Q: The target is the transcriptional regulator NarP.

Target sequence: MILLDLNMKGMSGLDTLNALRRDGVTAQIIILTVSDASSDVFALIDAGADGYLLKDSDPEVLLEAIRAGAKGSKVFSERVNQYLREREMFGAEEDPFSVLTERELDVLHELAQGLSNKQIASVLNISEQTVKVHIRNLLRKLNVRSRVAATILFLQQRGAQ

Starting minibinder: SRKRALKRWLRRLVEAQNEDEGYLPPPDGEEDRVIHVPPERLDRYLERFLRILEREGGINASIGEILKRFVRFLMRELAQ

Co-folded model of the target and the binder:
């Protein structure tokens, strides 16, 4: 087991982890850092980290996590676990909208305003049945399970208030 | 006010989702497809969430971040 103690910038941590894995290190690598930024968390986990612990944790909680990591368990601080659960729930960052037809994107824009299928049908001058088909297709293409999840993805990419 | 506008928008999103989610059932017994909020509890959840959001200083966060926090709040409330 390797504890990789990172500074606040974290720049060298990702490079170090990548170098260790590239060189064939198979040991448990646990990140210890002050950074709770979700982008830093995801970058290091996706590069092969087996744990991510925040230095500002209670010392007794931190020691218990380190002991669990030494036994081969994956170990994450609670805030990091929250980020991982949110990523599973809401999907990964990319430009997912390139796969949508123009009509599907029109429907997505309106449903993000909180409009019902009937209201969307009226705004776009199409049948409610056609709206339902577009919503089903866009949810499938975006790999999300609900119109609220699609709205979250839309707002992340568009930066709307 | 921003709080009032957020409340209206969050209400509309939940109501639209509740209204439409019985239309396209999943292919099988996969059951985490929908956040289904009992309509009689929606106002209570909205008020509680907005109180928490204000207390934690989140009222000025991006709309997308607020919605993510709201979904997480609802999942915890509905799991009880």
């Amino acid at each position: 087991m390797i504890l990789l103690d990172l500074n606040m910038k974290g720049m060298s941590g990702l490079d170090t982890l990548n170098a260790l894995r590239r060189d064939g290190v198979t040991a448990q690598i646990i990140i210890l850092t002050v950074s709770d930024a979700s982008s830093d968390v995801f970058a290091l986990i996706d590069a092969g980290a087996d744990g991510y612990l925040l230095k500002d944790s209670d010392p007794e909680v931190l020691l218990e996590a380190i002991r669990a990591g030494a036994k081969g368990s994956k170990v994450f601080s609670e805030r990091v676990n929250q980020y991982l659960r949110e990523r599973e729930m809401f999907g990964a960052e990319e430009d997912p909208f390139s796969v949508l037809t123009e009509r599907e994107l029109d429907v997505l824009h309106e449903l993000a305003q909180g409009l019902s299928n009937k209201q969307i049908a009226s705004v776009l001058n199409i049948s409610e049945q056609t709206v339902k088909v577009h919503i089903r297709n866009l949810l499938r293409k975006l790999n999300v399970r609900s119109r609220v999840a699609a709205t979250i993805l839309f707002l992340q990419q568009r930066g709307a208030q | 006010s921003r709080k009032r506008a957020l409340k209206r928008w969050l209400r509309r999103l939940v109501e639209a989702q509740n209204e439409d989610e019985g239309y396209l059932p999943p292919p099988d017994g996969e059951e985490d497809r929908v956040i289904h909020v009992p309509p009689e509890r929606l106002d209570r959840y909205l008020e509680r969430f907005l109180r928490i959001l204000e207390r934690e200083g989140g009222i000025n966060a991006s709309i997308g971040e607020i919605l993510k926090r709201f979904v997480r709040f609802l999942m915890r409330e509905l799991a009880q």

A: All structures and binding effects here are computed predictions, not experimental findings.

Q: The binder's Gly22, in a loop, has no steady contact with the target. Is binding impaired by G22D?

A: Not at all; predicted binding is greatly enhanced, and this candidate becomes the template for further mutations. Asp22 only grazes the target's Arg136, but binder residues Ala16, Gln17 and Val34 gain contacts with the target's Arg147, Ser146 and Arg145, respectively. Binder Asp20 loses some contact with target Asn117. Aspartate may stiffen the loop and complement this positively charged surface.

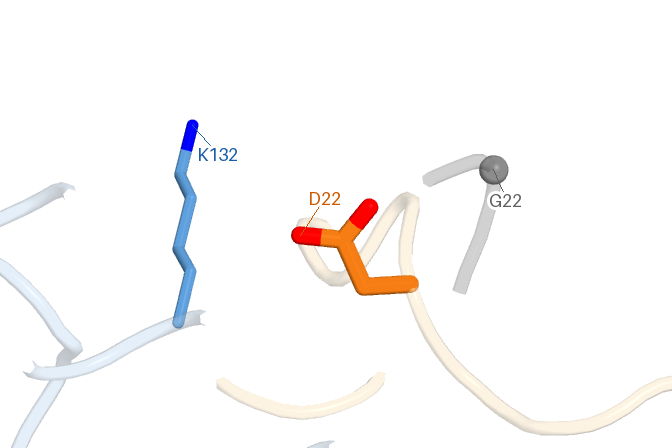
G22D near the target's Lys132, with the old binder laid onto the new pose, the old residue gray, the new one orange and target residues blue. Dashes in these pictures mark polar contacts in a single prediction; the text counts only contacts that most of the models share.

Q: Ala16, in the binder's first helix, packs against the target's Arg147 and hydrogen-bonds to it through its own backbone. Does the A16Y candidate bind less or more avidly than the template?

A: Less avidly, by prediction. Tyr16 keeps those contacts and adds the target's Gly114, Leu115 and Ser116, but binder Arg12 and Gln17 lose hydrogen bonds to the target's backbone. The bulky ring probably nudges the helix out of place.

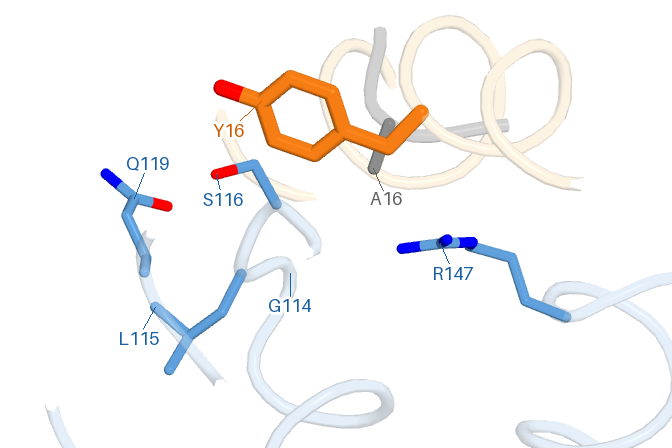
A16Y with the target's Gly114, Leu115, Ser116, Gln119 and Arg147.

Q: The binder's loop residue Arg33 just brushes the target's Arg145. Is R33D a gain-of-affinity mutation?

A: Yes, predicted affinity improves, and R33D joins the template. Asp33 forms a salt bridge with that arginine, plausibly turning repulsion into attraction. Binder Asp20 also regains contacts with target Asn117.

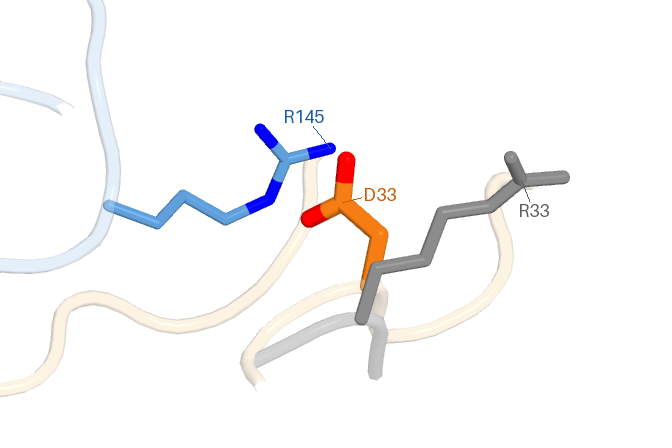
R33D beside the target's Arg145.

Q: Arg12, in the binder's first helix, hydrogen-bonds to the target's Gln113 backbone and rests against its Gly114. How would R12L change the interaction?

A: It is expected to weaken it. Leu12 still touches the glycine, but its side chain cannot donate a hydrogen bond, and binder Asp20 loses contacts with target Asn117. The position may prefer a long, positively charged side chain.

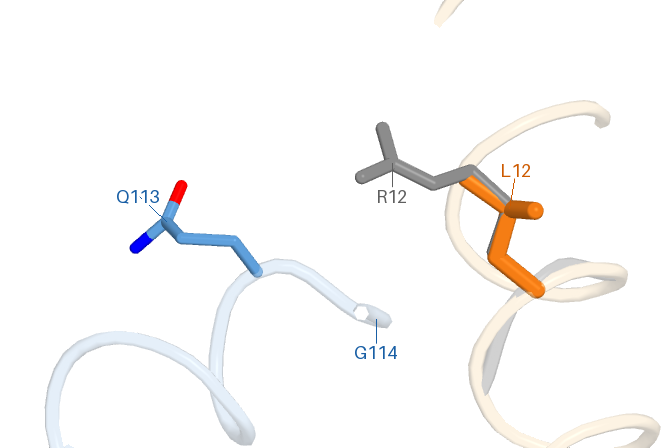
R12L with the target's Gln113 and Gly114, the old binder laid onto the new pose.

Q: In the same helix, Trp9 hydrogen-bonds to the target's Ala112 backbone and lies against its Gln113 and Leu155. Is W9E tolerated without loss of affinity?

A: No, predicted affinity falls sharply, and no reliable bound arrangement emerges. The likely cause is that glutamate offers neither tryptophan's broad nonpolar face nor its hydrogen-bond donor.

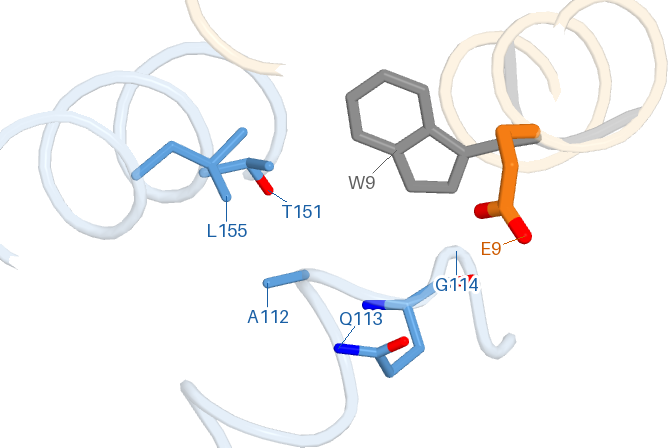
W9E laid onto the template's pose, with the target's Ala112, Gln113, Gly114, Thr151 and Leu155.

Q: R12V replaces the binder's Arg12, which contacts the target's Gln113 and Gly114. Is this candidate better, worse or tied?

A: Far worse, as modelled. Val12 touches only the glycine, and binder Trp9 stops packing against target Gln113. Valine is short and uncharged, and its branching near the backbone suits helices poorly, which may explain why it costs more than leucine.

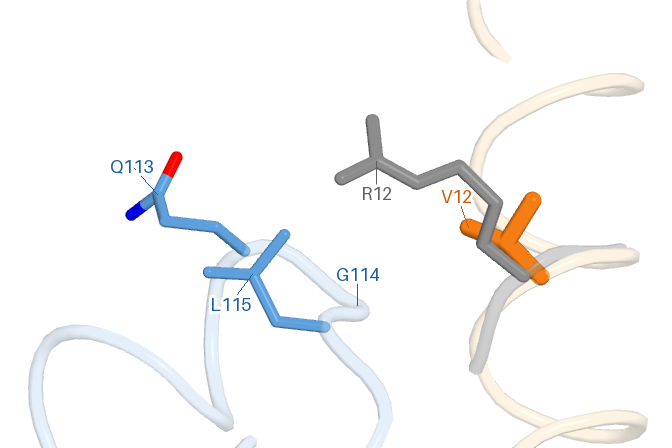
R12V with the target's Gln113, Gly114 and Leu115.

Q: The binder's loop residue Asp20 forms a salt bridge with the target's Arg147, hydrogen-bonds to its Asn117 backbone and sits near its like-charged Glu128. Does D20L impair binding?

A: Yes, predicted binding is severely impaired. Leu20 makes no lasting contact, and binder Arg12 loses its hydrogen bond to target Gln113. A nonpolar side chain apparently has little to offer this polar patch.

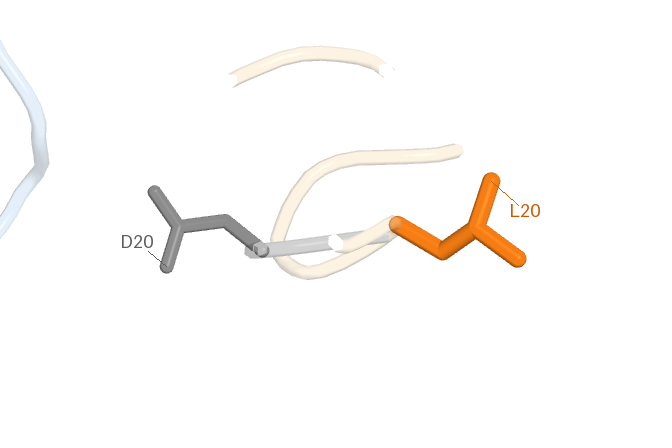
D20L, the old binder laid onto the new pose, with no target residue close enough to draw.

Q: Leu13, in the binder's first helix, sits against the target's Gly114 and Thr151. Does the L13H candidate bind less or more avidly?

A: Less avidly, the prediction says. His13 keeps both contacts and hydrogen-bonds to the target's Ala112 backbone, while binder Trp9 loses its own bond there and its packing against target Gln113. Histidine seems to compete with the tryptophan for the same partner.

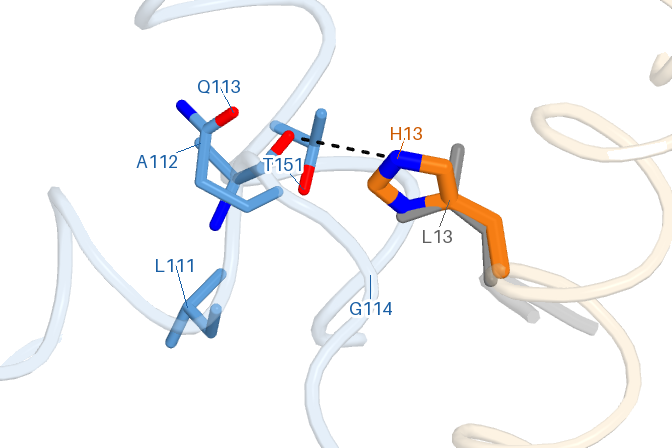
L13H among the target's Leu111, Ala112, Gln113, Gly114 and Thr151.

Q: Glu19, at the end of that binder helix, only skims the target's Ser116. Does E19Q gain affinity?

A: No, computed affinity is about unchanged, so the template keeps glutamate. Gln19 has no steady partner, though binder Gln17 gains a hydrogen bond to the target's Arg147 backbone. The charge here appears dispensable.

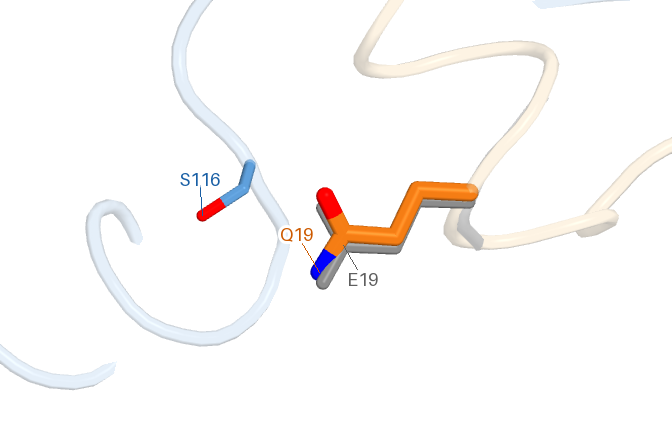
E19Q near the target's Ser116.

Q: The binder's loop residue Glu30 makes no consistent target contact. How would E30Q change the interaction?

A: It is predicted to make little difference, and is not carried forward. Gln30 also stays unengaged, which probably explains the tie.

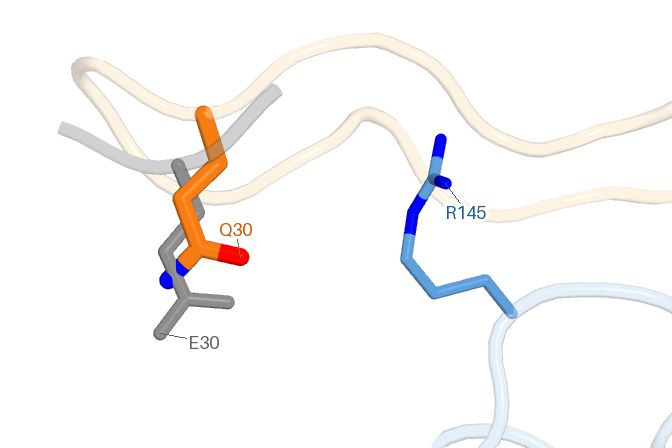
E30Q with the target's Arg145.

Q: The binder's Ala16 rests against the target's Arg147. Is A16D tolerated without loss of affinity?

A: No, much of the predicted affinity is lost, and the binder cannot be placed with confidence. Despite the nearby arginine, confining a charged group in this snug spot may be costly, and aspartate favors helices less than alanine does. Together with A16Y, this suggests a need for something small and nonpolar.

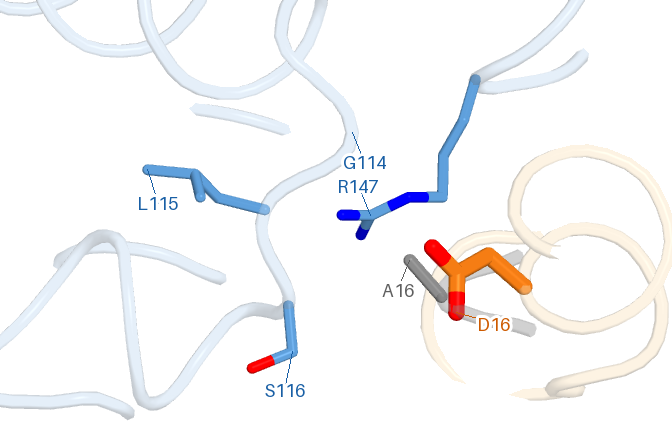
A16D with the target's Gly114, Leu115, Ser116 and Arg147.

Q: Leu67, in the binder's third helix, nestles against the target's Val148, Thr151 and Ile152. Is L67Y better, worse or a tie?

A: Far worse in the prediction, with no dependable pose from which to read contacts. Tyrosine's larger ring and polar hydroxyl probably fit this mostly hydrophobic patch poorly.

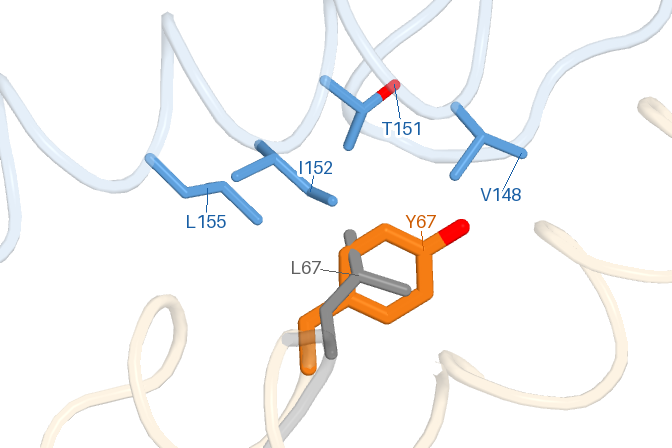
L67Y with the target's Val148, Thr151, Ile152 and Leu155.

Q: The binder's loop residue Leu24 touches the target's Leu139, Arg140 and Arg145, sharing a backbone-to-backbone hydrogen bond with the last. Is binding impaired by L24P?

A: No, modelled binding is enhanced, and L24P enters the template. Pro24 still packs against target Leu139 and Arg145, and its backbone hydrogen-bonds to the latter. Contact with target Arg140 disappears, as do binder Asp20's contacts with target Asn117. The contacts alone don't explain the gain; proline may hold the loop in its bound shape.

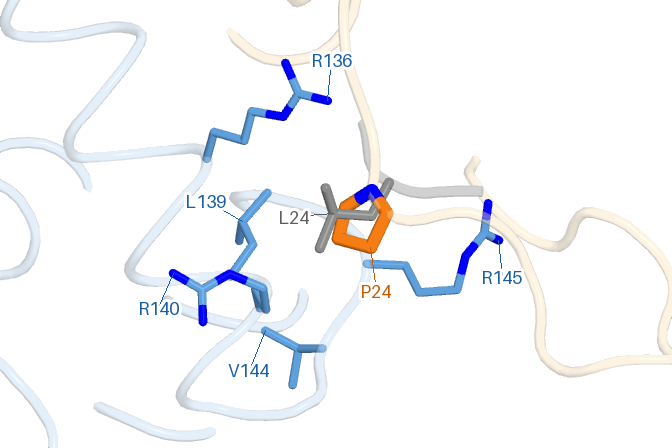
L24P with the target's Arg136, Leu139, Arg140, Val144 and Arg145.

Q: The binder's Asp20 now has only its salt bridge to the target's Arg147. Does the D20Q candidate bind less or more avidly than the template?

A: It is expected to bind less avidly. Gln20 hydrogen-bonds to that arginine and packs against it, but lacks the charge. Since leucine also loses ground here, the salt bridge is probably what matters.

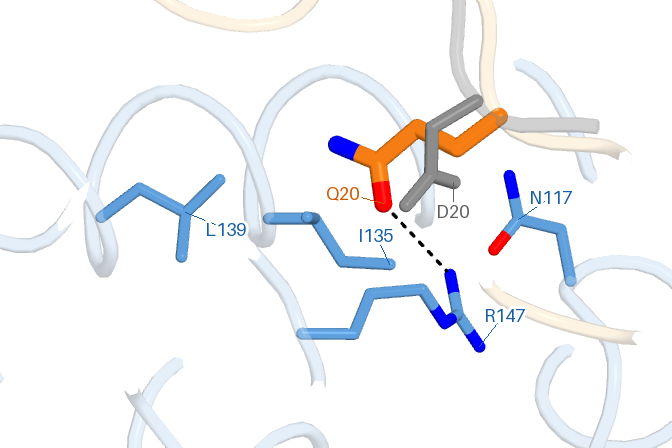
D20Q with the target's Asn117, Ile135, Leu139 and Arg147.

Q: Gly64, in the binder's third helix, scarcely reaches the target's Leu155. Is G64A a gain-of-affinity mutation?

A: No, predicted affinity is essentially unchanged, and glycine stays. Ala64 packs against the target's Leu155 and Gln156, but one extra methyl group seems to add too little to count.

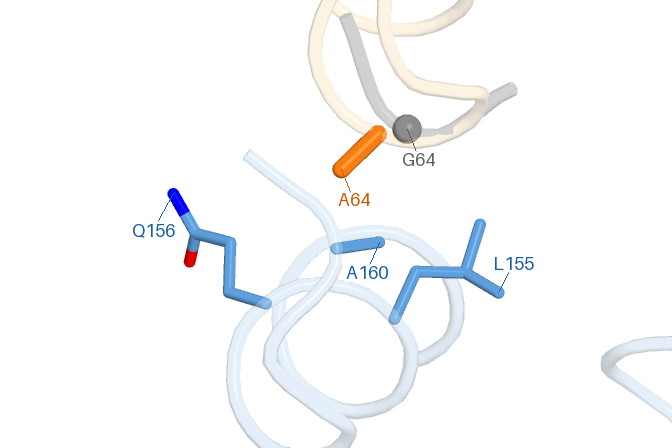
G64A with the target's Leu155, Gln156 and Ala160.

Q: In the current template, the binder's Arg12 simply leans on the target's Gly114. How would R12K change the interaction?

A: By prediction, it likely wouldn't change it, so arginine remains. Lys12 makes the same contact. Set beside leucine and valine, this suggests that length and positive charge matter more than the earlier hydrogen bond, which this template already lacks.

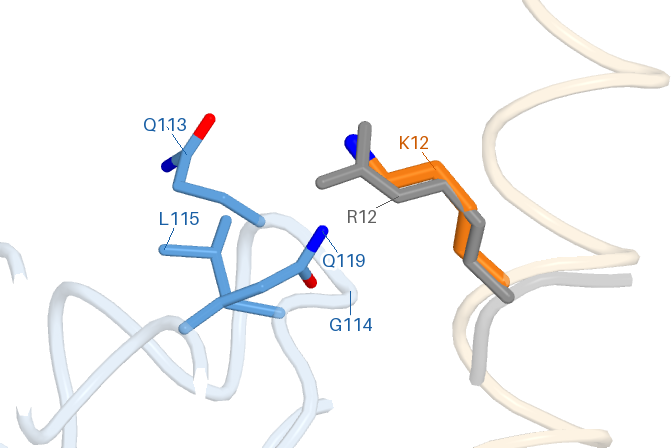
R12K with the target's Gln113, Gly114, Leu115 and Gln119.

Q: Which design is best overall?

A: The one carrying G22D, L24P and R33D. It is predicted to bind far better than the starting design, and its interface is modelled with confidence.

Its sequence: SRKRALKRWLRRLVEAQNEDEDYPPPPDGEEDDVIHVPPERLDRYLERFLRILEREGGINASIGEILKRFVRFLMRELAQ

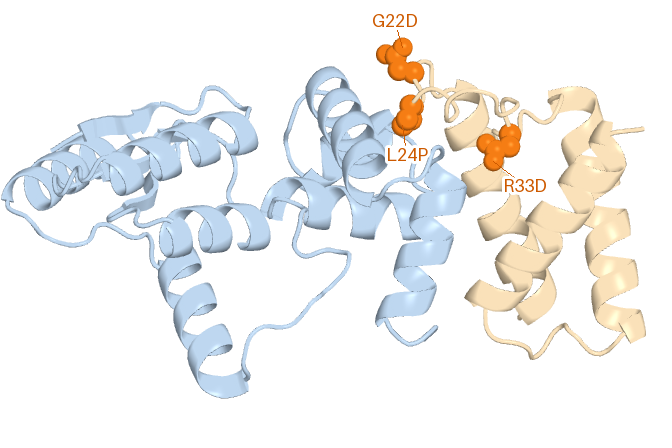
The whole final complex, with the target pale blue, the binder pale orange and the side chains changed by G22D, L24P and R33D as orange spheres.

Q: What does this target want from a binder?

A: The predictions favor an acidic binder loop facing the target's arginines: Asp20 pairs with target Arg147, and Asp32 and Asp33 with target Arg145. Binder Asp22 and Pro24 help too, perhaps by shaping that loop.

In the binder's first helix, they favor tryptophan at 9, a long, positive side chain at 12, leucine at 13 and a small alanine at 16, with Gln17 hydrogen-bonding to the target's Ser146 and Val148. In the third helix, the aliphatic Leu67 and Ile63 cover the target's Val148, Thr151, Ile152 and Leu155. Modest changes at binder positions 19, 30 and 64 matter little.

The predictions argue against tyrosine's bulk at 16 or 67, acids at 9 or 16, shorter nonpolar residues at 12, histidine at 13 and losing the charge at 20. A new contact can cost more than it brings when it displaces those of its neighbors.